# Substitutions in an antibody against ATP synthase subunit F

A leucine in a helix of bacterial ATP synthase subunit F lay against both chains of an antibody Fv. All structures and effects on binding described here came from computation, not experiment.

Target: MNKIYLIGDMHTVSAFRLAGVAGVVSDKTGVADCLEDVIAKGDAGIVAITSELAREIQEKITAMALSGALPVIVEIPGIDDAEGFGMSALGYVSEALGIAL

Starting antibody: VH: QVQLVQSGGEVKKPGASVKVSCKASGYIIVNLYISWVRQAPGQGLEWMGWIDVNNGNTNYEQKFQGRVTMTTDTSTGTAYMELRSLTSDDTAVYYCARLVITGPFTGTLYIIAVWGQGTTVTVSS VL: DIQLTQSPDSLAVSLGERATINCKSSQSLYDSDFKQNRLAWYQQKPGQPPKLLIYWGSKRVSGVPDRFSGSGSGTDFTLTISSLQAEDVAVYYCQQDYDLPFTFGGGTKVDIK

A model of the two together, with the target as the first chain:
Amino acid sequence: MNKIYLIGDMHTVSAFRLAGVAGVVSDKTGVADCLEDVIAKGDAGIVAITSELAREIQEKITAMALSGALPVIVEIPGIDDAEGFGMSALGYVSEALGIAL
Amino acid sequence: QVQLVQSGGEVKKPGASVKVSCKASGYIIVNLYISWVRQAPGQGLEWMGWIDVNNGNTNYEQKFQGRVTMTTDTSTGTAYMELRSLTSDDTAVYYCARLVITGPFTGTLYIIAVWGQGTTVTVSS
Amino acid sequence: DIQLTQSPDSLAVSLGERATINCKSSQSLYDSDFKQNRLAWYQQKPGQPPKLLIYWGSKRVSGVPDRFSGSGSGTDFTLTISSLQAEDVAVYYCQQDYDLPFTFGGGTKVDIK
């Protein structure tokens, strides 16, 4: 129960994979099912979801957070939203998750 | 399920300080925010501030700035609230509560959700 | 600071009857970016911490009985208990998260008539 998953667009997932974080590519129509699939794996401690995708399922994410159930859902910027100044892939992932890489 | 367990009640003299602890039980170490709210006897609820347990960033209500210090021990998932220069007006039950932040990555929606059991602080001479 | 005024201060309602609690904000709590009213309702029973019932003006927390509903928008909000039960005797508070500092209404004590 300590694996980190990312649900995001291809560019964001690529940045996370460079940092060794499992990523699942999704779009707005698929994100709800994608989240359910990740939860069903049973080993997720943290699921990061990019803001545009999280907005599509905002009510579900909020309800999960209020219940206190695992996994912990973290909303992060997509890499394109974070790249205003040429941030490296490792810099982006470190800042988005609040961890030092 | 996440639970917040607070330290026991305390009796203090005017001018002293009190430090209340709030330990999160469970697995939540990311995006853990703790809000502190107090309730004087027979009165309503008063928000004091919040702390991001992961990085120690705080936001204090203006009334308490200069008298309150909120800190964390990230390794144990424990938040602390210290209130200094106590007066009888500080007699209250002090609650910690999990602050849920949702919305865009800039964060704009705040929901005070799971509450601790409360810590009674009595200030008397 | 945003002021929240609750009315009435107390009310007594017969078992099975409707209880209505009002909360008026000094400014609009509607967030046009999220299309949500930033108003929550809490229940507090004697000797217990507050318990979140409703968030975003009208969204019921999972596990809260269907008899609790929130309505309203902007500056005027209502918590309704459609059929009062004995366990609903408590003080109810509204709270806004639109702007810092977060503020609470003064509370409404609900008793059985």
């Amino acid at each position: 129960m300590n694996k980190i998953y990312l649900i995001g667009d291809m560019h964001t997932v690529s940045a996370f994979r460079l940092a060794g974080v499992a990523g699942v590519v999704s779009d707005k129509t698929g994100v709800a099912d994608c989240l359910e699939d990740v939860i069903a794996k049973g080993d997720a401690g943290i699921v990061a979801i990019t803001s545009e995708l999280a907005r599509e399922i905002q009510e579900k994410i909020t309800a999960m957070a209020l219940s206190g159930a695992l996994p912990v859902i973290v909303e992060i910027p997509g890499i394109d939203d974070a790249e205003g100044f040429g941030m490296s892939a490792l810099g982006y992932v470190s800042e988005a998750l609040g961890i030092a890489l | 399920q996440v639970q917040l367990v607070q330290s026991g009640g305390e009796v203090k003299k005017p001018g002293a300080s009190v430090k209340v602890s709030c330990k999160a039980s469970g697995y939540i170490i990311v995006n853990l925010y703790i809000s502190w709210v107090r309730q004087a006897p027979g009165q309503g609820l008063e928000w004091m501030g919040w702390i991001d347990v992961n990085n120690g960033n705080t936001n204090y209500e203006q009334k308490f700035q200069g008298r309150v210090t909120m800190t964390t021990d990230t390794s144990t998932g424990t938040a602390y609230m210290e209130l200094r220069s106590l007066t009888s007006d500080d007699t209250a039950v002090y609650y910690c509560a999990r602050l849920v932040i949702t919305g865009p990555f800039t964060g704009t929606l705040y929901i005070i959700a799971v509450w601790g059991q409360g810590t009674t602080v009595t200030v008397s001479s | 600071d945003i002021q929240l005024t609750q009315s009435p201060d107390s009310l007594a309602v017969s078992l099975g009857e409707r209880a209505t609690i009002n909360c008026k904000s000094s400014q609009s709590l509607y967030d046009s970016d999220f299309k949500q009213n930033r108003l929550a309702w809490y229940q507090q029973k004697p000797g217990q911490p507050p318990k979140l019932l409703i968030y975003w003006g009208s969204k019921r927390v999972s596990g809260v009985p269907d008899r609790f509903s929130g309505s309203g928008s902007g500056t005027d909000f209502t918590l309704t208990i459609s059929s009062l039960q004995a366990e609903d005797v408590a003080v109810y508070y509204c709270q806004q998260d639109y702007d810092l500092p977060f503020t609470f209404g003064g509370g409404t004590k609900v008793d059985i008539k």

The prefixes H: and L: mark the heavy and light chains, each numbered sequentially; target residues have no prefix. The leucine, L66, met H:V100 and H:I111 of CDR-H3 and framework residue L:Y55. CDR-H1 rested on the target's strands, and CDR-L2 on Q58, E59 and T62. Each mutant was compared with the working design, the best so far.

## I to E at position H:111

The glutamate mutant looked like a worse binder in the prediction. Isoleucine had packed against L66, so a charge was probably unwelcome there, although the mutant could not be placed reliably on the target.

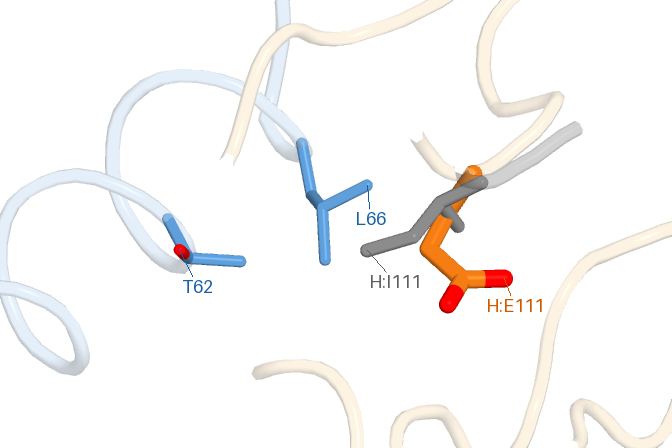
I to E at H:111, with the old side chain gray, the new one orange, and target T62 and L66 blue. Here and below, any dashes link polar atoms that lie close in one sampled model; only those that persist from model to model count as bonds in the text.

## G to S at position H:103

The serine mutant's predicted affinity was maintained. Both residues only grazed E75. H:F105 gained packing on E75, but H:V30 left I46 and H:R98 lost its hydrogen bond to the A65 backbone. Glycine stayed.

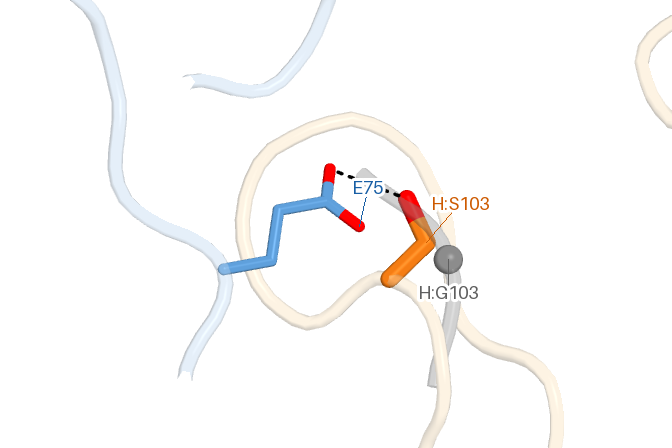
G to S at H:103, beside E75.

## V to I at position H:30

The isoleucine mutant was modelled to bind as well as the working design. Either CDR-H1 side chain packed against I46, so the extra carbon apparently added little, and valine stayed.

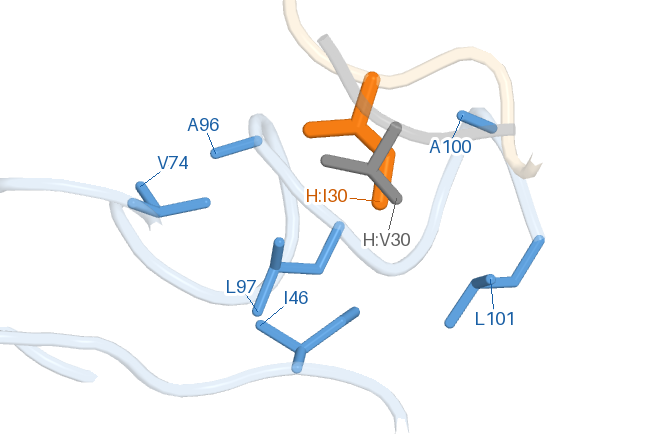
V to I at H:30, near I46 and V74.

## P to I at position H:104

With isoleucine here, the antibody was expected to bind more strongly. Proline had only brushed S51, R55 and E75, whereas isoleucine made a backbone hydrogen bond to E75, plausibly through the amide hydrogen that proline lacks. H:F105 also gained packing on E75, and L:F34 on Q58. The substitution was kept.

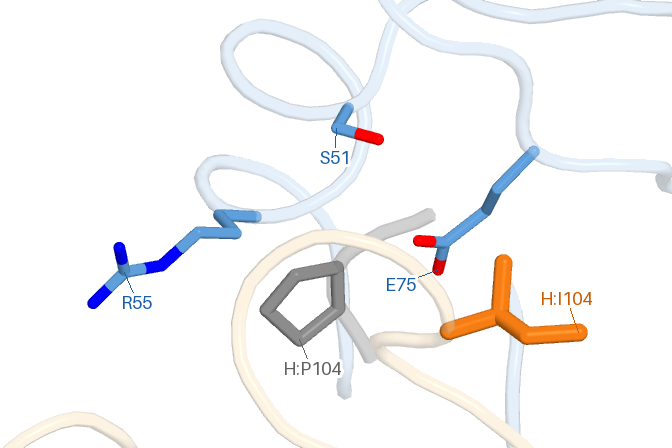
P to I at H:104, with S51, R55 and E75.

## Q to K at position L:36

Predicted binding with lysine was about the same. A marginal contact with E59 became a salt bridge, perhaps redundant because L:K59 had paired with that glutamate from the start. Glutamine stayed.

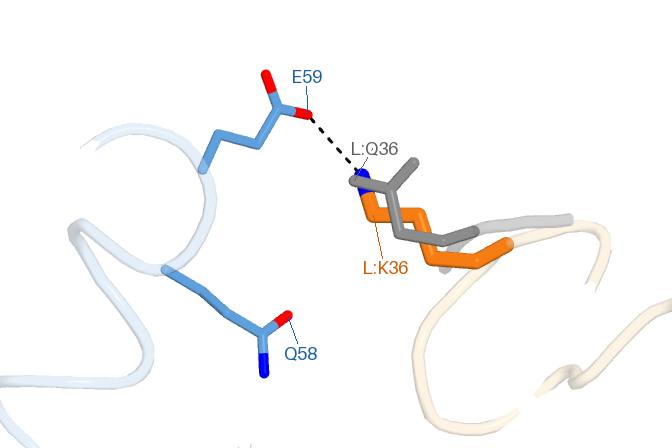
Q to K at L:36, beside Q58 and E59.

## F to K at position L:34

According to the model, lysine decreased binding. The CDR-L1 ring's packing against Q58 gave way to a backbone hydrogen bond, while H:I111 left L66 and H:N31 lost its bond to the I73 backbone. The new polar contact apparently could not repay these losses.

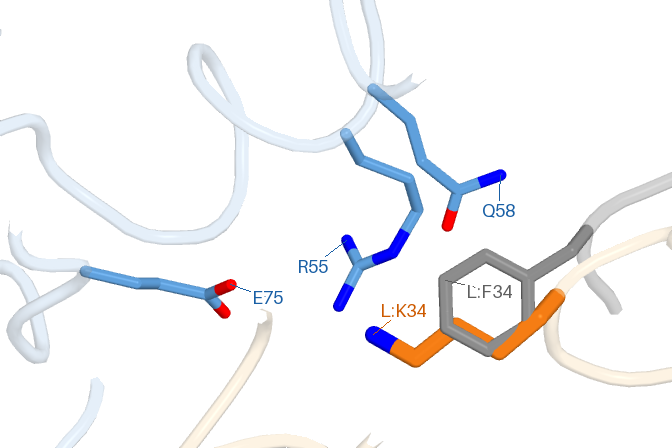
F to K at L:34, with R55, Q58 and E75.

## A to L at position H:113

The leucine mutant looked like a poorer binder in the model. It packed against L66, which alanine had scarcely reached, but H:I28 left V72, and hydrogen bonds to the A65 and I73 backbones disappeared. The added bulk may have displaced its neighbours.

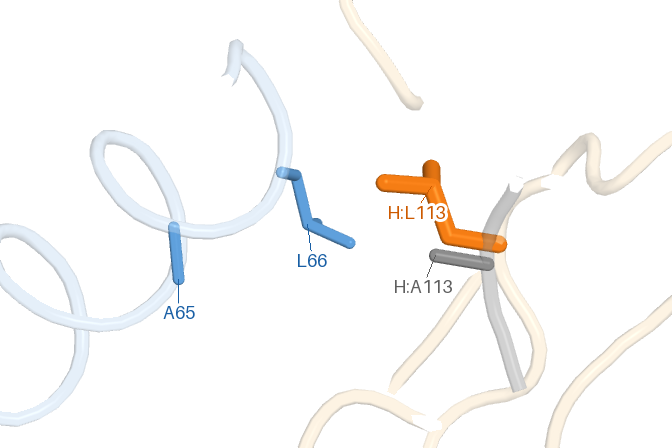
A to L at H:113, beside A65 and L66.

## I to S at H:101, I to P at H:104, F to Y at H:105 and Q to K at L:36

This mutant's computed affinity decreased. Proline forfeited the backbone bond to E75, and tyrosine held E75 and P77 but not S51 or I76. Position H:101 made no lasting contact either way. L:K36 paired with E59, and H:T102 and H:T106 gained bonds to E75. Proline was a plausible cause, given its earlier result, but was not isolated here.

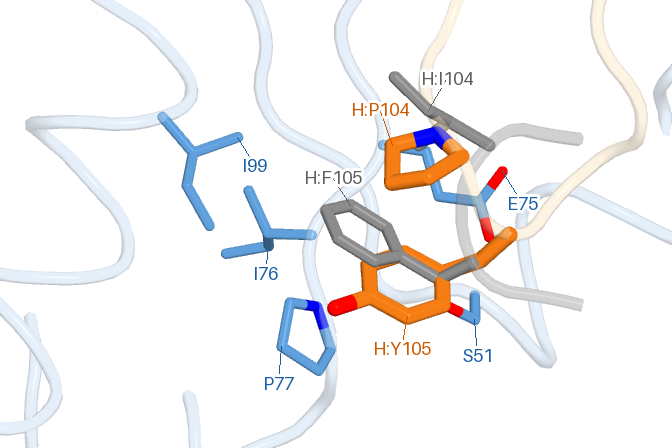
F to Y at H:105 and I to P at H:104, with S51, E75, I76 and P77.

## I to N at position H:28

The asparagine mutant was predicted to be as good a binder as the working design. It largely withdrew from V72, but H:V30 took up packing there, possibly compensating. Isoleucine stayed.

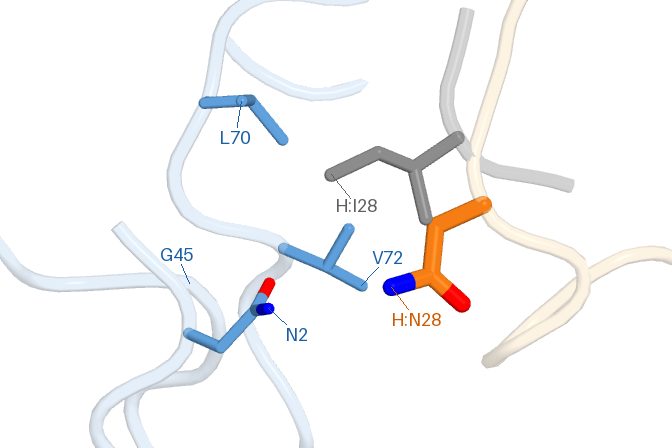
I to N at H:28, near L70 and V72.

## F to Y at H:105, T to S at H:106, A to S at H:113 and L to Y at L:100

With these substitutions, the antibody was expected to bind more strongly. H:Y105 lost packing on S51 but retained E75, I76 and P77, adding a backbone hydrogen bond to E75. Both serines touched the target only lightly, like their predecessors, and L:100 still made no stable contact. Elsewhere, L:D33 formed a salt bridge with R55. All four were carried forward, although none could be credited alone.

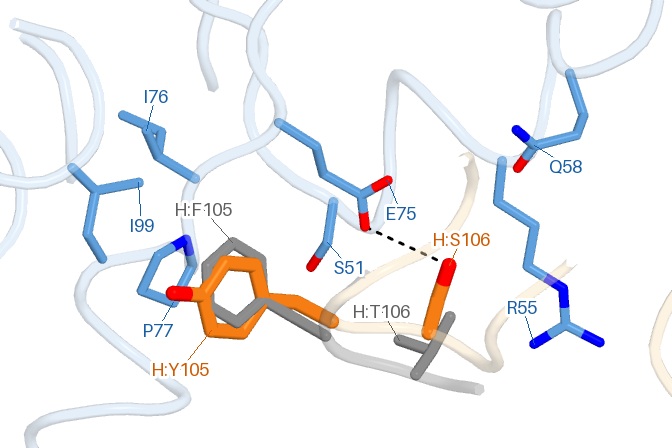
F to Y at H:105 and T to S at H:106, with R55, E75, I76 and P77.

## Y to F at H:27, I to V at H:28, I to V at H:111 and Y to K at L:55

Predicted binding after these substitutions was far weaker, and no trustworthy bound arrangement emerged. H:Y27 and H:I28 had only skimmed V72, whereas H:I111 and L:Y55 had packed against L66. Disruption around that leucine was a plausible but unproven explanation.

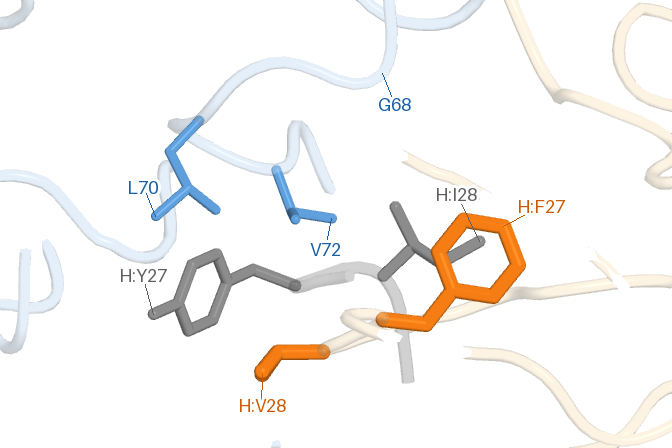
I to V at H:28 and Y to F at H:27, laid onto the earlier design's pose near G68, L70 and V72.

## T to F at position H:102

According to the model, phenylalanine increased binding. Threonine had hydrogen-bonded to Q58 and packed against T62; the ring instead spread across A54, R55, Q58 and I61. It probably suited the nonpolar surface of this helix, including the carbon stems of arginine and glutamine. H:I104 took over packing on E75 and I76 from H:Y105. The substitution was kept.

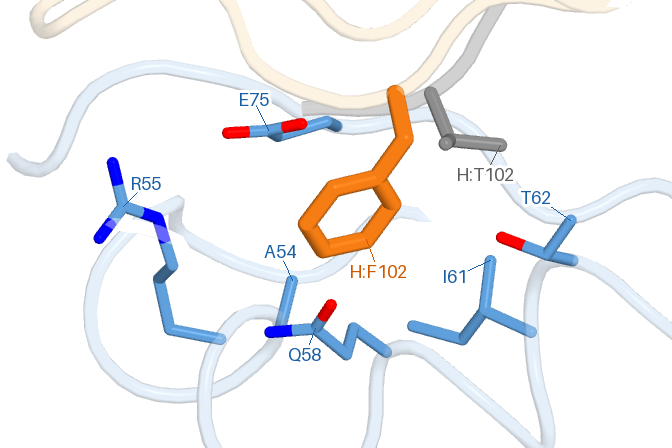
T to F at H:102, with A54, R55, Q58 and I61.

## F to W at H:102, I to H at H:104, D to Y at L:33 and F to A at L:34

In the prediction, this mutant looked like a worse binder. Tryptophan kept I61 but shifted toward I73 and E75, while histidine traded packing for a backbone bond to E75. L:Y33 replaced the R55 salt bridge with a hydrogen bond and packing, and L:A34 lost its predecessor's hold on R55 and Q58. Their effects could not be separated.

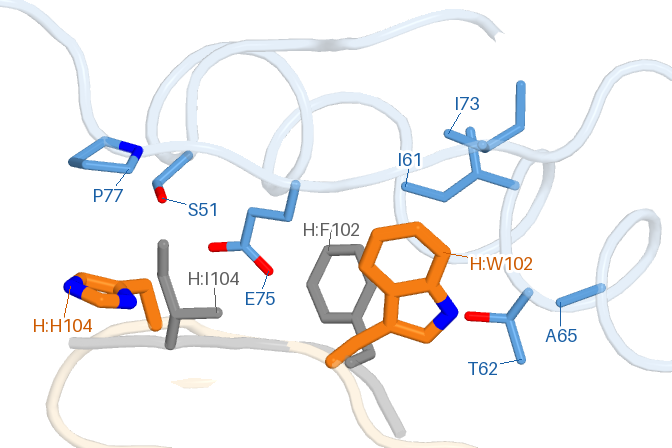
F to W at H:102 and I to H at H:104, with I61, I73, E75 and P77.

## V to I at position H:30, in a new background

The isoleucine mutant's predicted affinity was again maintained. It kept I46 but lost valine's packing on V72 and L101; the contacts did not explain this tolerance. Valine stayed.

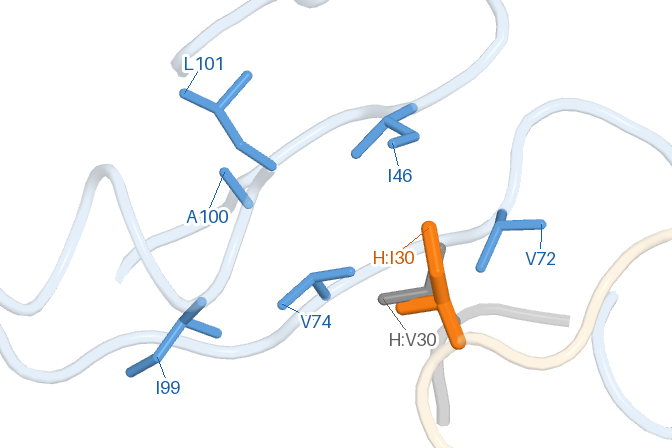
V to I at H:30, with I46, V72 and L101.

## F to N at position H:102

The asparagine mutant was modelled as a worse binder than the working design. A hydrogen bond to T62 replaced the ring's broad packing, apparently a poor exchange. H:I104 also lost packing, and the L:D33 salt bridge broke.

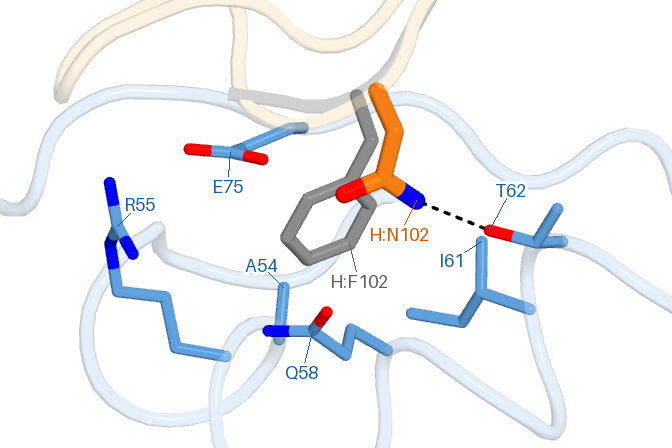
F to N at H:102, with R55, Q58, I61 and T62.

## F to G at position H:102

With glycine here, the antibody was expected to bind far less strongly. Only glancing contacts with Q58 and E75 remained, while H:I104 left E75 and I76, and H:I111 left L66. The ring may therefore have also supported the surrounding loop.

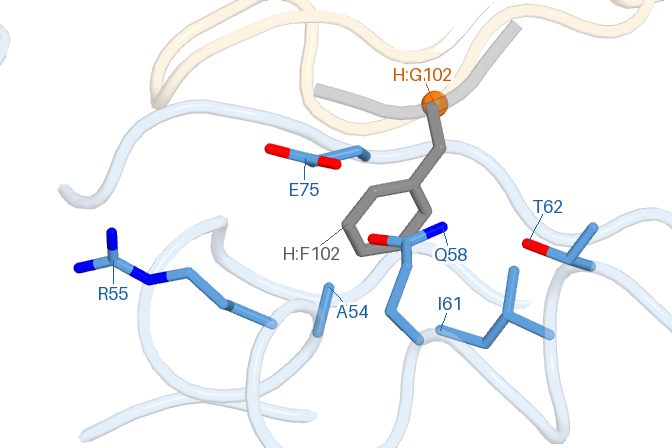
F to G at H:102, with A54, Q58, I61 and E75.

## I to L at position H:111

Computed binding with leucine was far weaker. Both isomers packed against L66, but H:F102 moved from A54, R55 and Q58 toward T62 and A65. Together with the glutamate result, this suggested that the position needed isoleucine's shape as well as its hydrophobicity.

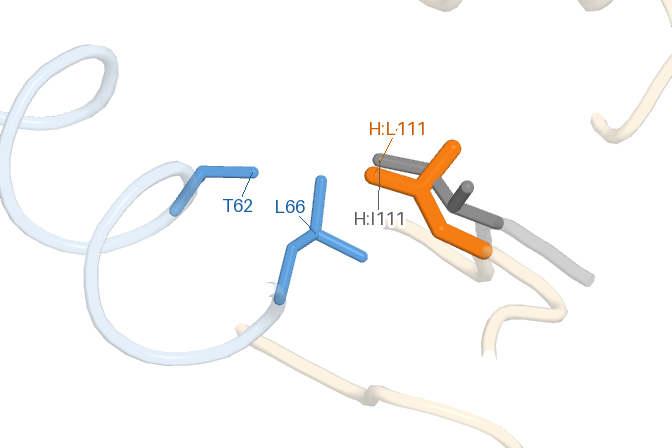
I to L at H:111, beside T62 and L66.

## The resulting design

The best design combined T to F at H:102, P to I at H:104, F to Y at H:105, T to S at H:106, A to S at H:113 and L to Y at L:100. It was predicted to bind far better than the starting antibody, with moderate confidence in its interface.

Final antibody: VH: QVQLVQSGGEVKKPGASVKVSCKASGYIIVNLYISWVRQAPGQGLEWMGWIDVNNGNTNYEQKFQGRVTMTTDTSTGTAYMELRSLTSDDTAVYYCARLVIFGIYSGTLYIISVWGQGTTVTVSS VL: DIQLTQSPDSLAVSLGERATINCKSSQSLYDSDFKQNRLAWYQQKPGQPPKLLIYWGSKRVSGVPDRFSGSGSGTDFTLTISSLQAEDVAVYYCQQDYDYPFTFGGGTKVDIK

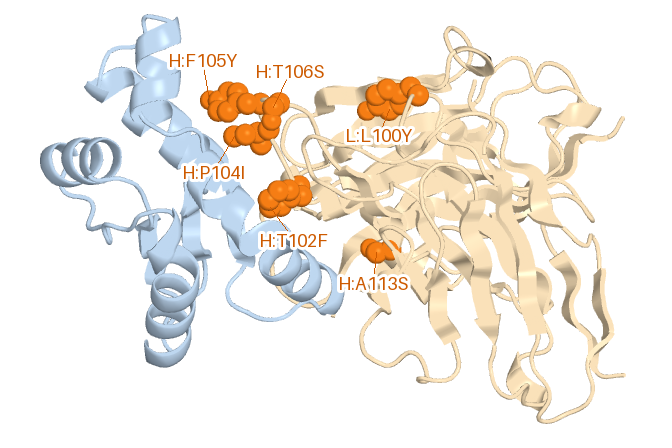
The final complex, with the target pale blue, the antibody pale orange and substituted side chains as orange spheres.

The predictions favored a closely fitted hydrophobic cluster around L66, built from H:V100, L:Y55 and isoleucine at H:111. They preferred phenylalanine at H:102 against the helix from A54 to I61, and isoleucine over proline at H:104 beside E75 to P77. In the light chain, phenylalanine outperformed lysine at L:34, while L:D33 and L:K59 supplied charges complementary to R55 and E59.

They disfavored small or polar residues at H:102, charge or altered branching at H:111, and leucine's bulk at H:113. Positions H:28, H:30, H:103 and L:36 tolerated the single substitutions tried, but even an added salt bridge brought no predicted gain. New contacts generally fared poorly when they unsettled packing elsewhere without replacing it.